Q: What surface of the target does this nanobody cover?

A: A patch of strands and neighbouring loops on 2-hydroxyhepta-2,4-diene-1,7-dioate isomerase from Flavobacteriales. All structures and binding outcomes here are computed, not measured.

Q: The target sequence is: MKLICIGKNYATKKEETTQKPANFVVFTKPDTAIHNPELPYYIPEFTRELSYEAELIIKINQNAKCVAEKFAHKYYDEIGLGIDFTACDLQQQLIAKGLSWELSKAFDGSAVVGKFLKKETLGDLHSLSFHLQNNDQTVQQGNSSLMYWHFDAIIAEVTKYFTLRKGDLIFTGSPVAAVPAAPNDVLEGFLGNESCFKLKIK

The starting nanobody is: DVQLVESGGGVVQPGGSLRLSCVASGYTESIFILGWYRQAPGKEREKVAHILDSGFTTYADSAKGRFTISRDESKNTVYLQMNSLRPEDTAAYYCRAILRSKKDMYWGQGTLVTVSS

Co-folded model of the target and the binder:
């Protein structure tokens, strides 16, 4: 199983969503990057600037290659919420040296995967609200109506380059600036009103 | 210790506007979240709006579309622009700060807003 991650996928205003950016940013995380949110999260020793972004996640239900967008809805039944972690100080060092970003984005514990909800229970998939709380304070908020590339378009584009397998996850981007993590943070992610995960950072 | 001083409260007619200010001082680390809360007589204190050091904002449903929170880092000040005021907005308004690392929470002493004809 693998994680496909989409960057730069949200507009600031809904009217901008028809002007897709020239850059469709894609990167991957191995399944070993997933941290179990029921276990304490320890900030890695190699970073002083760990940051998080809440993201909608789709779970692929069958093998997919070169999928036309009009059929892409058949390839996922569940939508969840998770965290994309970045070691931002390490990332800047890698950028300055012109090196691959893998160490800053794909390390152990660079992803959290919350619970999944069946998509037929969620109503309009183009208007999904989600948010993240840090110690009961909302620190990130998003809505799928602001996506440049919605779920079906993501699947169609990604499957031109990658074969997706049953159980693969797609992190669909974040609408907000990453927030630095600190010890004693309690991160709780919500899809609508449904709590999808609760993570304690030490 | 962090000190928060609110100003800008007063008496205004329905449909009017007020701008609240809160100046923060005495902090030894960056302030993660600045916000406005209010408490009407006989009611519990409730969130009105907050703003992160990143500029991310949230509003209570009662404030959306009428109130705007903003933050001036050069002056360590948070503002609440309140437009289209209603009698139910009458309350003591409190500034709140949450520090980034320690999560310590600090409150101002409040400023009174009265909306009446």
């Amino acid at each position: 199983m693998k994680l496909i991650c989409i960057g730069k996928n949200y507009a600031t205003k809904k009217e901008e969503t028809t002007q897709k950016p020239a850059n469709f940013v894609v990167f991957t995380k191995p399944d070993t990057a997933i941290h179990n949110p029921e276990l304490p999260y320890y900030i890695p020793e190699f970073t002083r600037e760990l940051s998080y972004e809440a993201e909608l996640i789709i779970k692929i239900n069958q093998n997919a290659k070169c999928v036309a967008e009009k059929f892409a809805h058949k390839y996922y039944d569940e939508i969840g919420l998770g965290i994309d972690f970045t070691a931002c100080d390490l990332q800047q060092q890698l950028i300055a040296k012109g090196l691959s970003w893998e160490l800053s984005k794909a390390f152990d514990g660079s992803a959290v995967v919350g619970k999944f909800l069946k998509k037929e229970t969620l109503g309009d998939l183009h208007s999904l609200s989600f948010h993240l709380q840090n110690n009961d304070q909302t620190v990130q908020q998003g809505n799928s109506s602001l996506m440049y590339w919605h779920f079906d378009a993501i699947i169609a584009e990604v499957t031109k380059y990658f074969t997706l397998r049953k159980g693969d996850l797609i992190f669909t981007g974040s609408p907000v600036a990453a927030v630095p993590a600190a010890p004693n943070d309690v991160l709780e992610g919500f899809l609508g009103n449904e709590s999808c995960f609760k993570l304690k950072i030490k | 210790d962090v000190q928060l001083v609110e100003s800008g409260g007063g008496v205004v007619q329905p449909g009017g506007s007020l701008r609240l200010s809160c100046v923060a001082s005495g902090y030894t680390e960056s302030i993660f979240i600045l916000g406005w809360y209010r408490q009407a007589p006989g009611k519990e204190r409730e969130k009105v709006a907050h703003i992160l050091d990143s500029g991310f904002t949230t509003y209570a449903d009662s404030a959306k579309g009428r109130f705007t929170i903003s933050r001036d880092e050069s002056k360590n000040t948070v503002y609440l622009q309140m437009n289209s005021l209603r009698p139910e907005d009458t309350a003591a308004y409190y500034c709140r700060a949450i520090l980034r690392s320690k999560k310590d929470m600090y409150w101002g002493q409040g400023t009174l807003v009265t909306v009446s004809s």

Numbering runs sequentially along each chain, not by an antibody scheme. The binder's F32, in CDR1, rests on target V139 and V179, and its F56, in CDR2, covers target T138 to Q141 and V176. Does binding get worse or better with F32Y and F56T?

A: Worse, most likely, with no reliable pose predicted. Threonine probably covers too little of the strand, and tyrosine's hydroxyl may suit the valines poorly.

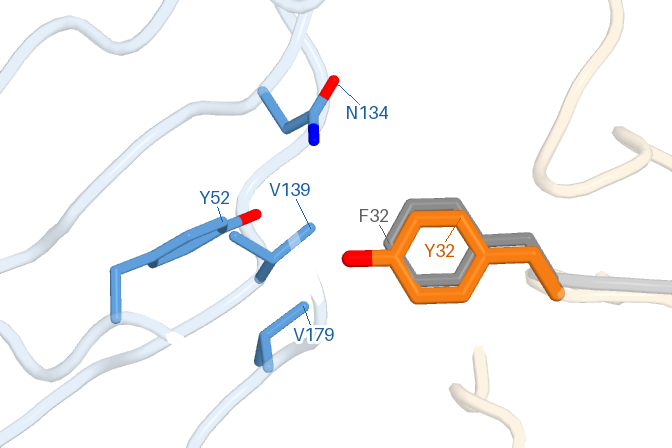
F32Y is overlaid on the earlier pose near target Y52, N134, V139 and V179, with the old side chain gray, the new orange and the target's residues blue. Only one of the repeated predictions is pictured each time, with dashes for its possible hydrogen bonds; only those that persist from model to model count as bonds in the text.

Q: In CDR3, R96 hydrogen-bonds to target Q137, and I98 leans on it. Is a candidate with R96V and I98M expected to keep, gain or lose binding?

A: It is expected to lose binding, and its placement is uncertain. Valine's side chain cannot make that hydrogen bond, which may contribute.

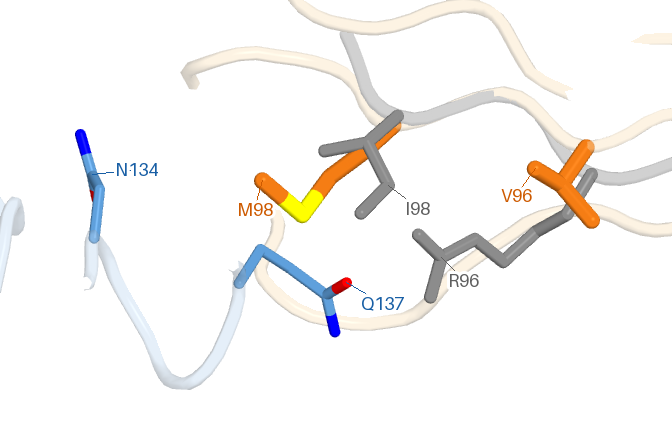
R96V and I98M appear with target N134 and Q137.

Q: L52, in CDR2, touches target V139, as F56 does. How do L52F and F56S affect the thermodynamic favourability of binding?

A: Predicted favourability goes down, and no clear pose emerges. A ring at 52 apparently cannot replace the one removed at 56.

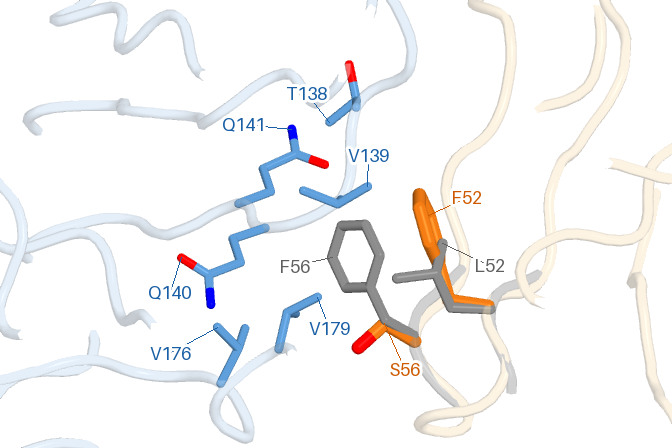
L52F and F56S are overlaid on the earlier pose near target T138 to Q141.

Q: I33, in CDR1, contacts target Q137, just before the stretch under F56. Is binding worse or better with I33V and F56H?

A: Predicted to be worse, with no dependable placement. Both side chains shrink and histidine is more polar, so packing may suffer.

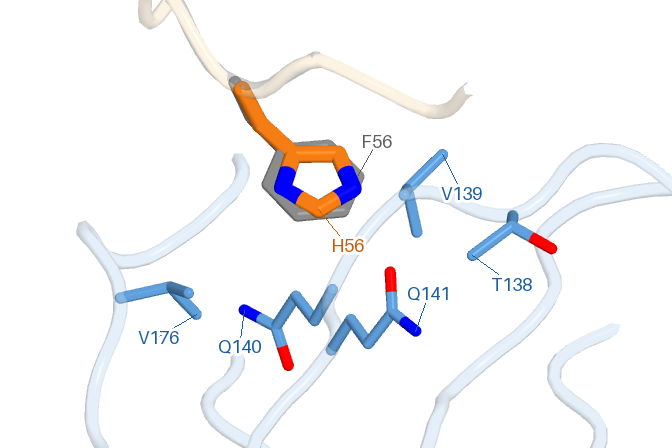
F56H is overlaid on the earlier pose near target T138 to Q141.

Q: F56I and I98F take the ring off that stretch and put one at a position touching target Q137. Does this candidate keep, gain or lose binding?

A: A loss is predicted, without a trustworthy pose. Branched isoleucine may fit the strand less well, while phenylalanine could crowd the glutamine.

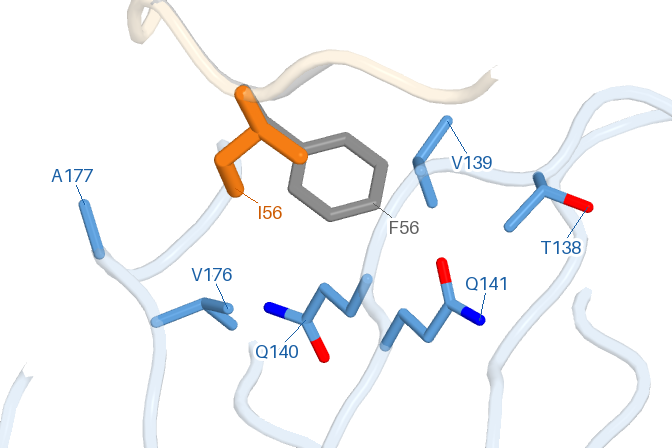
F56I is overlaid on the earlier pose near target T138 to Q141.

Q: I33R and F56W enlarge the side chains meeting target Q137 and T138 to Q141. What happens to the favourability of binding?

A: It goes down in the prediction, leaving the pose unresolved. Either the added bulk or arginine's charge may be hard to accommodate.

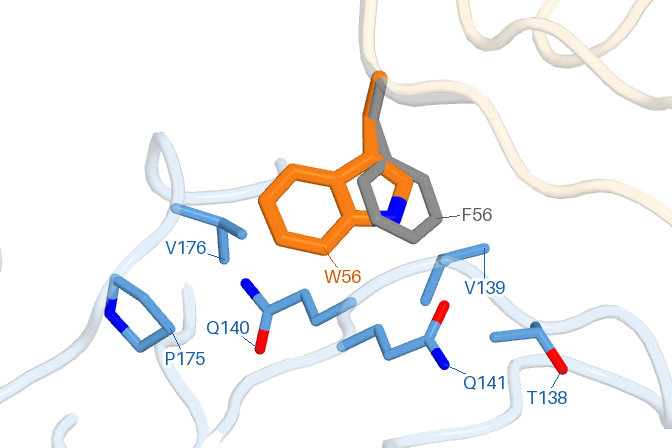
F56W is overlaid on the earlier pose near target T138 to Q141, P175 and V176.

Q: T58, in CDR2, touches target T138. R100, in CDR3, rests on target P180 and hydrogen-bonds to its backbone. Is binding worse or better with T58N and R100Y?

A: Worse is the prediction, so the start remains the best design so far. No pose is reliable, but losing arginine's backbone bond is a plausible cost.

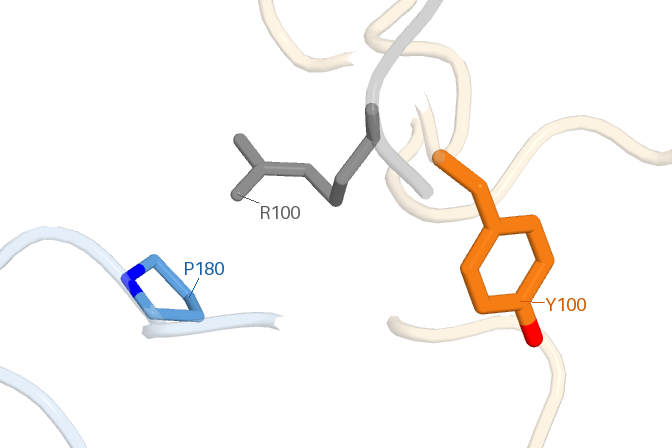
R100Y appears with target P180.

Q: Suppose T58N, beside target T138, comes with K102T, at a CDR3 position lacking steady target contact. Does that keep, gain or lose binding?

A: A large gain is predicted, making this the best design so far. N58 still touches target T138 and adds a hydrogen bond to Q141, while the binder's R100 stops packing against target P180. The new bond may help, but T58N also appears in a losing pair, and neither swap is isolated.

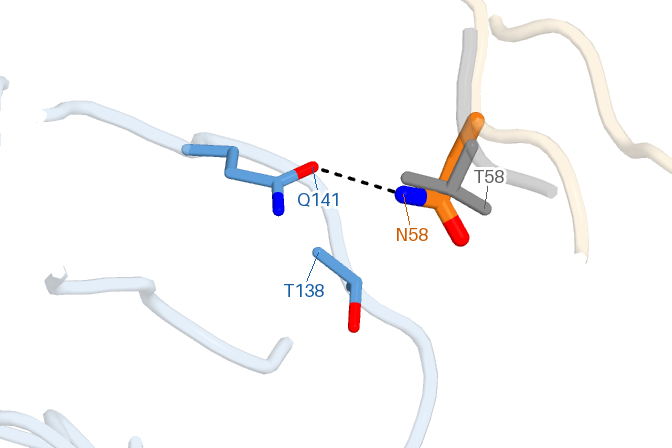
T58N appears with target T138 and Q141.

Q: With both swaps carried forward, I98 touches target Q137, while K103, in CDR3, contacts target N135 and forms a salt bridge with D185. How do I98T and K103D affect the favourability of binding?

A: Computed favourability goes down. The binder sits differently, with T98 grazing target A177 and D103 grazing A177 and A178. Reversing the charge that paired with target D185 probably discourages the earlier pose.

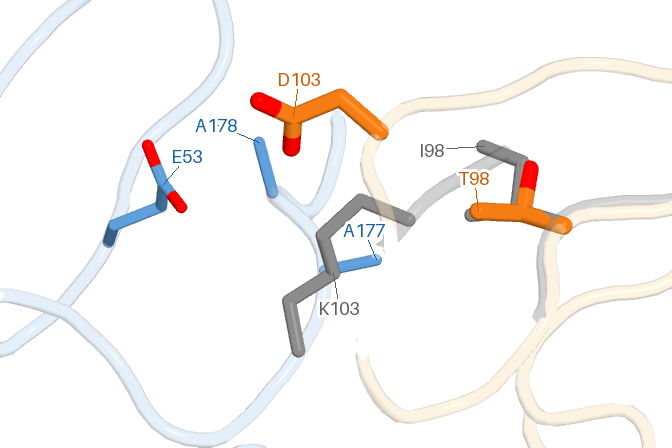
I98T and K103D appear near target E53, A177 and A178, with the old binder overlaid on the new pose.

Q: F56 still covers target T138 to Q141, and I98 meets Q137. Is binding worse or better with F56D and I98V?

A: Far worse, by prediction, with no credible pose. Small, charged aspartate is probably a poor substitute for a broad nonpolar face.

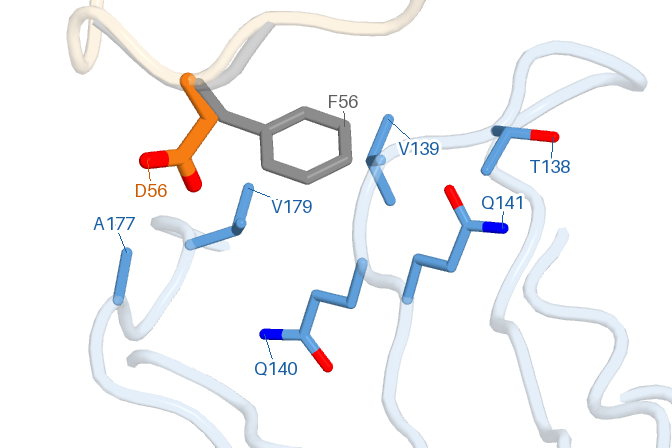
F56D is overlaid on the earlier pose near target T138 to Q141.

Q: At those same contacts, do F56S and I98L keep, gain or lose binding?

A: A large loss is expected, and the placement is unclear. Leucine is a conservative swap, so suspicion falls more on the missing ring.

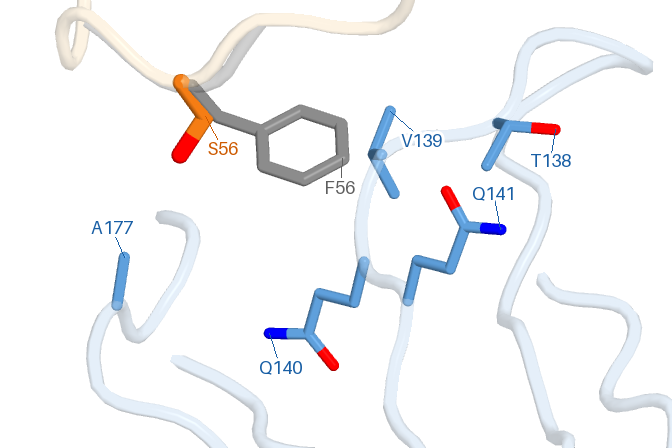
F56S is overlaid on the earlier pose near target T138 to Q141.

Q: S54, in CDR2, has no steady target contact, and I98 lies against target Q137. How do S54N and I98T affect the favourability of binding?

A: Predicted favourability goes up, and this becomes the best design so far. T98 hydrogen-bonds to target Q137, and N54 brushes target A177, A178 and V179. A hydroxyl plausibly suits glutamine's amide, though either swap could contribute. This also points toward K103D as the trouble in the earlier I98T pair.

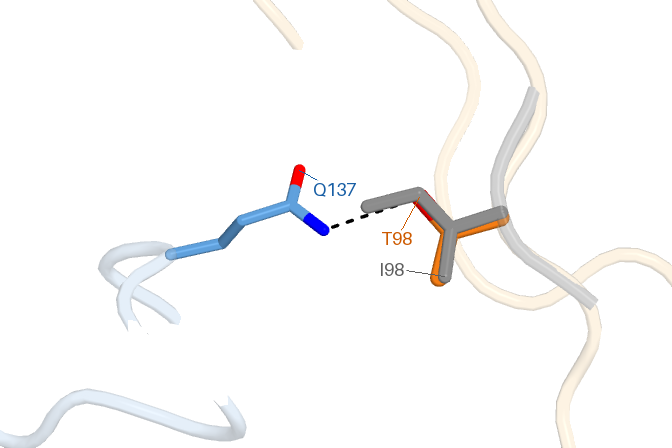
I98T appears with target Q137.

Q: On that design, F56 covers the same strand and R100 bonds to the backbone of target P180. Is binding worse or better with F56M and R100S?

A: Far worse, as modelled, with no settled pose. Methionine lacks a flat face, and serine is probably too short to reach that backbone.

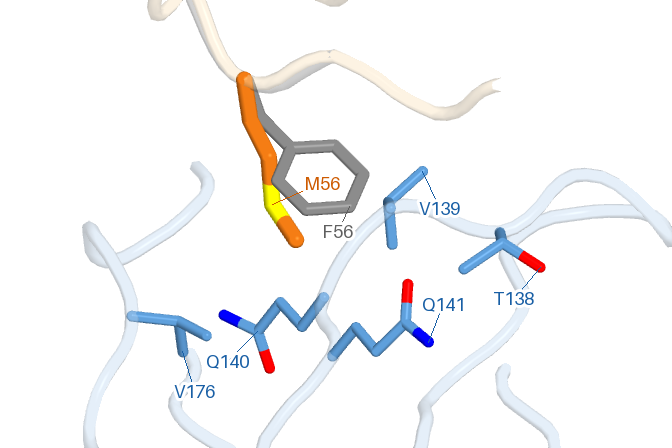
F56M is overlaid on the earlier pose near target T138 to Q141.

Q: N58 now simply rests on target T138, while K103 meets target N135, N184 and D185. Do N58L and K103N keep, gain or lose binding?

A: They are predicted to lose a great deal, and the binder cannot be placed reliably. Neutral asparagine gives up the salt bridge, and leucine may suit the polar surroundings poorly.

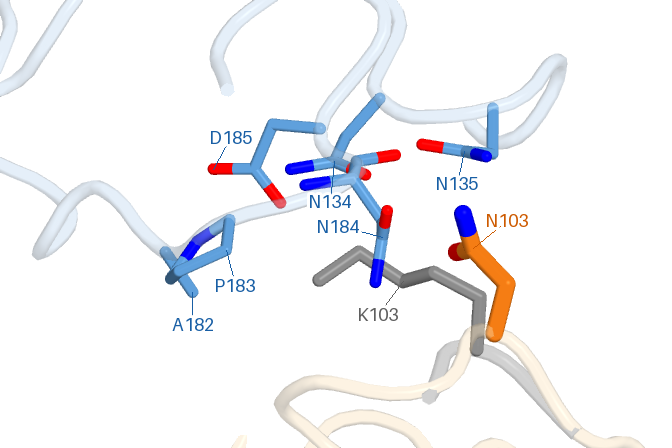
K103N is overlaid on the earlier pose near target N135, N184 and D185.

Q: I33 touches target Q137, and L52 touches target V139. How do I33V and L52G affect the favourability of binding?

A: It falls sharply in the prediction, with no convincing pose. Both swaps remove nonpolar surface, and glycine may also loosen CDR2.

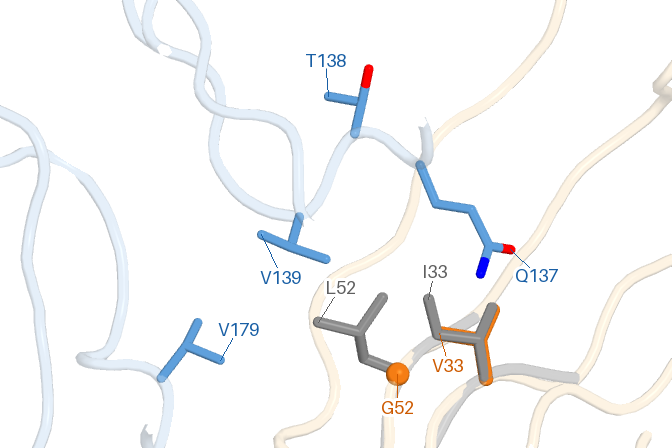
I33V and L52G appear with target Q137, T138, V139 and V179.

Q: H50, in CDR2, contacts target Q137 and T138, hydrogen-bonding to the latter's backbone. S101, in CDR3, bonds through its own backbone to target N184. Is binding worse or better with H50L and S101L?

A: Worse, most likely. The modelled pose changes, putting L50 against target P180 and L101 against target T12. Leucine cannot replace histidine's hydrogen bond, which may help align the binder on the strand.

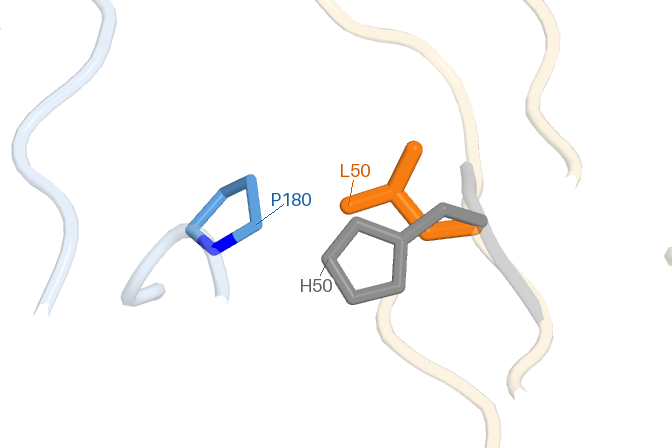
H50L appears near target P180, with the old binder overlaid on the new pose.

Q: Take F56, over target T138 to Q141, and K103, paired with target D185. Do F56L and K103P keep, gain or lose binding?

A: A large loss is predicted, with no dependable pose. The ring and the positive charge both go, and proline may distort CDR3.

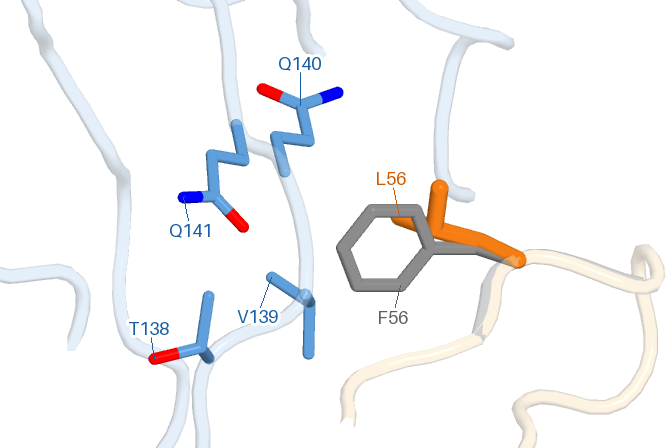
F56L is overlaid on the earlier pose near target T138 to Q141.

Q: With S101 bonded to target N184 and K103 paired with target D185, how do S101Q and K103D affect the favourability of binding?

A: Computed favourability drops steeply. In a different pose, Q101 lies against target T12, and D103 sits near the like charge of target E53. The lost salt bridge and charge repulsion are plausible causes.

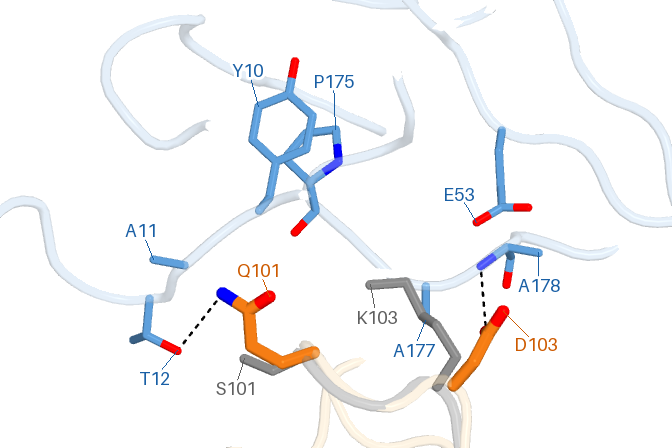
S101Q and K103D appear near target T12 and E53, with the old binder overlaid on the new pose.

Q: Which candidate is best overall?

A: The one carrying S54N, T58N, I98T and K102T: DVQLVESGGGVVQPGGSLRLSCVASGYTESIFILGWYRQAPGKEREKVAHILDNGFTNYADSAKGRFTISRDESKNTVYLQMNSLRPEDTAAYYCRATLRSTKDMYWGQGTLVTVSS

Its predicted binding is far better than the start's, and its modelled interface is moderately confident.

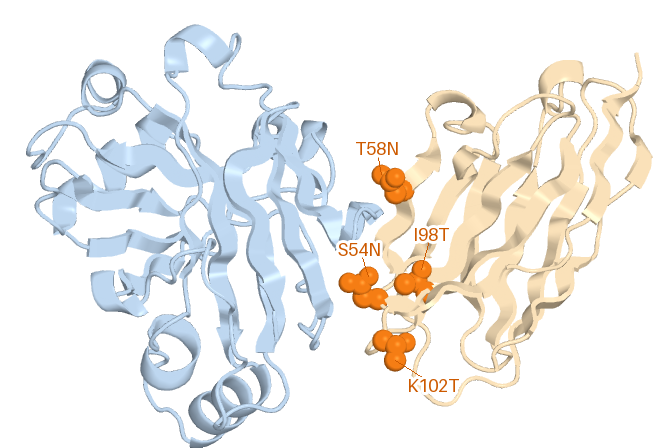
The final complex shows the target in pale blue and the binder in pale orange, with side chains that differ from the start as orange spheres.

Q: What does this target want from a binder?

A: The predictions favour nonpolar cover around target V139, supplied by the binder's F32, L52 and F56. Every candidate replacing F56 fares worse, even with another aromatic residue, although each also carries a second swap.

Beside that patch, they favour hydrogen-bonding side chains: H50 to the backbone of target T138, and R96 and T98 to target Q137, with I33 packed alongside. In CDR3 they also favour a long donor at 100 for the backbone of target P180, serine at 101 beside target N184, and a positive charge at 103 for target D185.

The binder's N54, N58 and T102 belong to the favoured design, but the contacts explain them less well, since even the bond from N58 to target Q141 does not persist. Because all swaps come in pairs, individual roles remain inferences. On that footing, the predictions argue against replacing F56, trimming the nonpolar contacts, removing those hydrogen-bonding groups, or neutralising or reversing the charge at 103.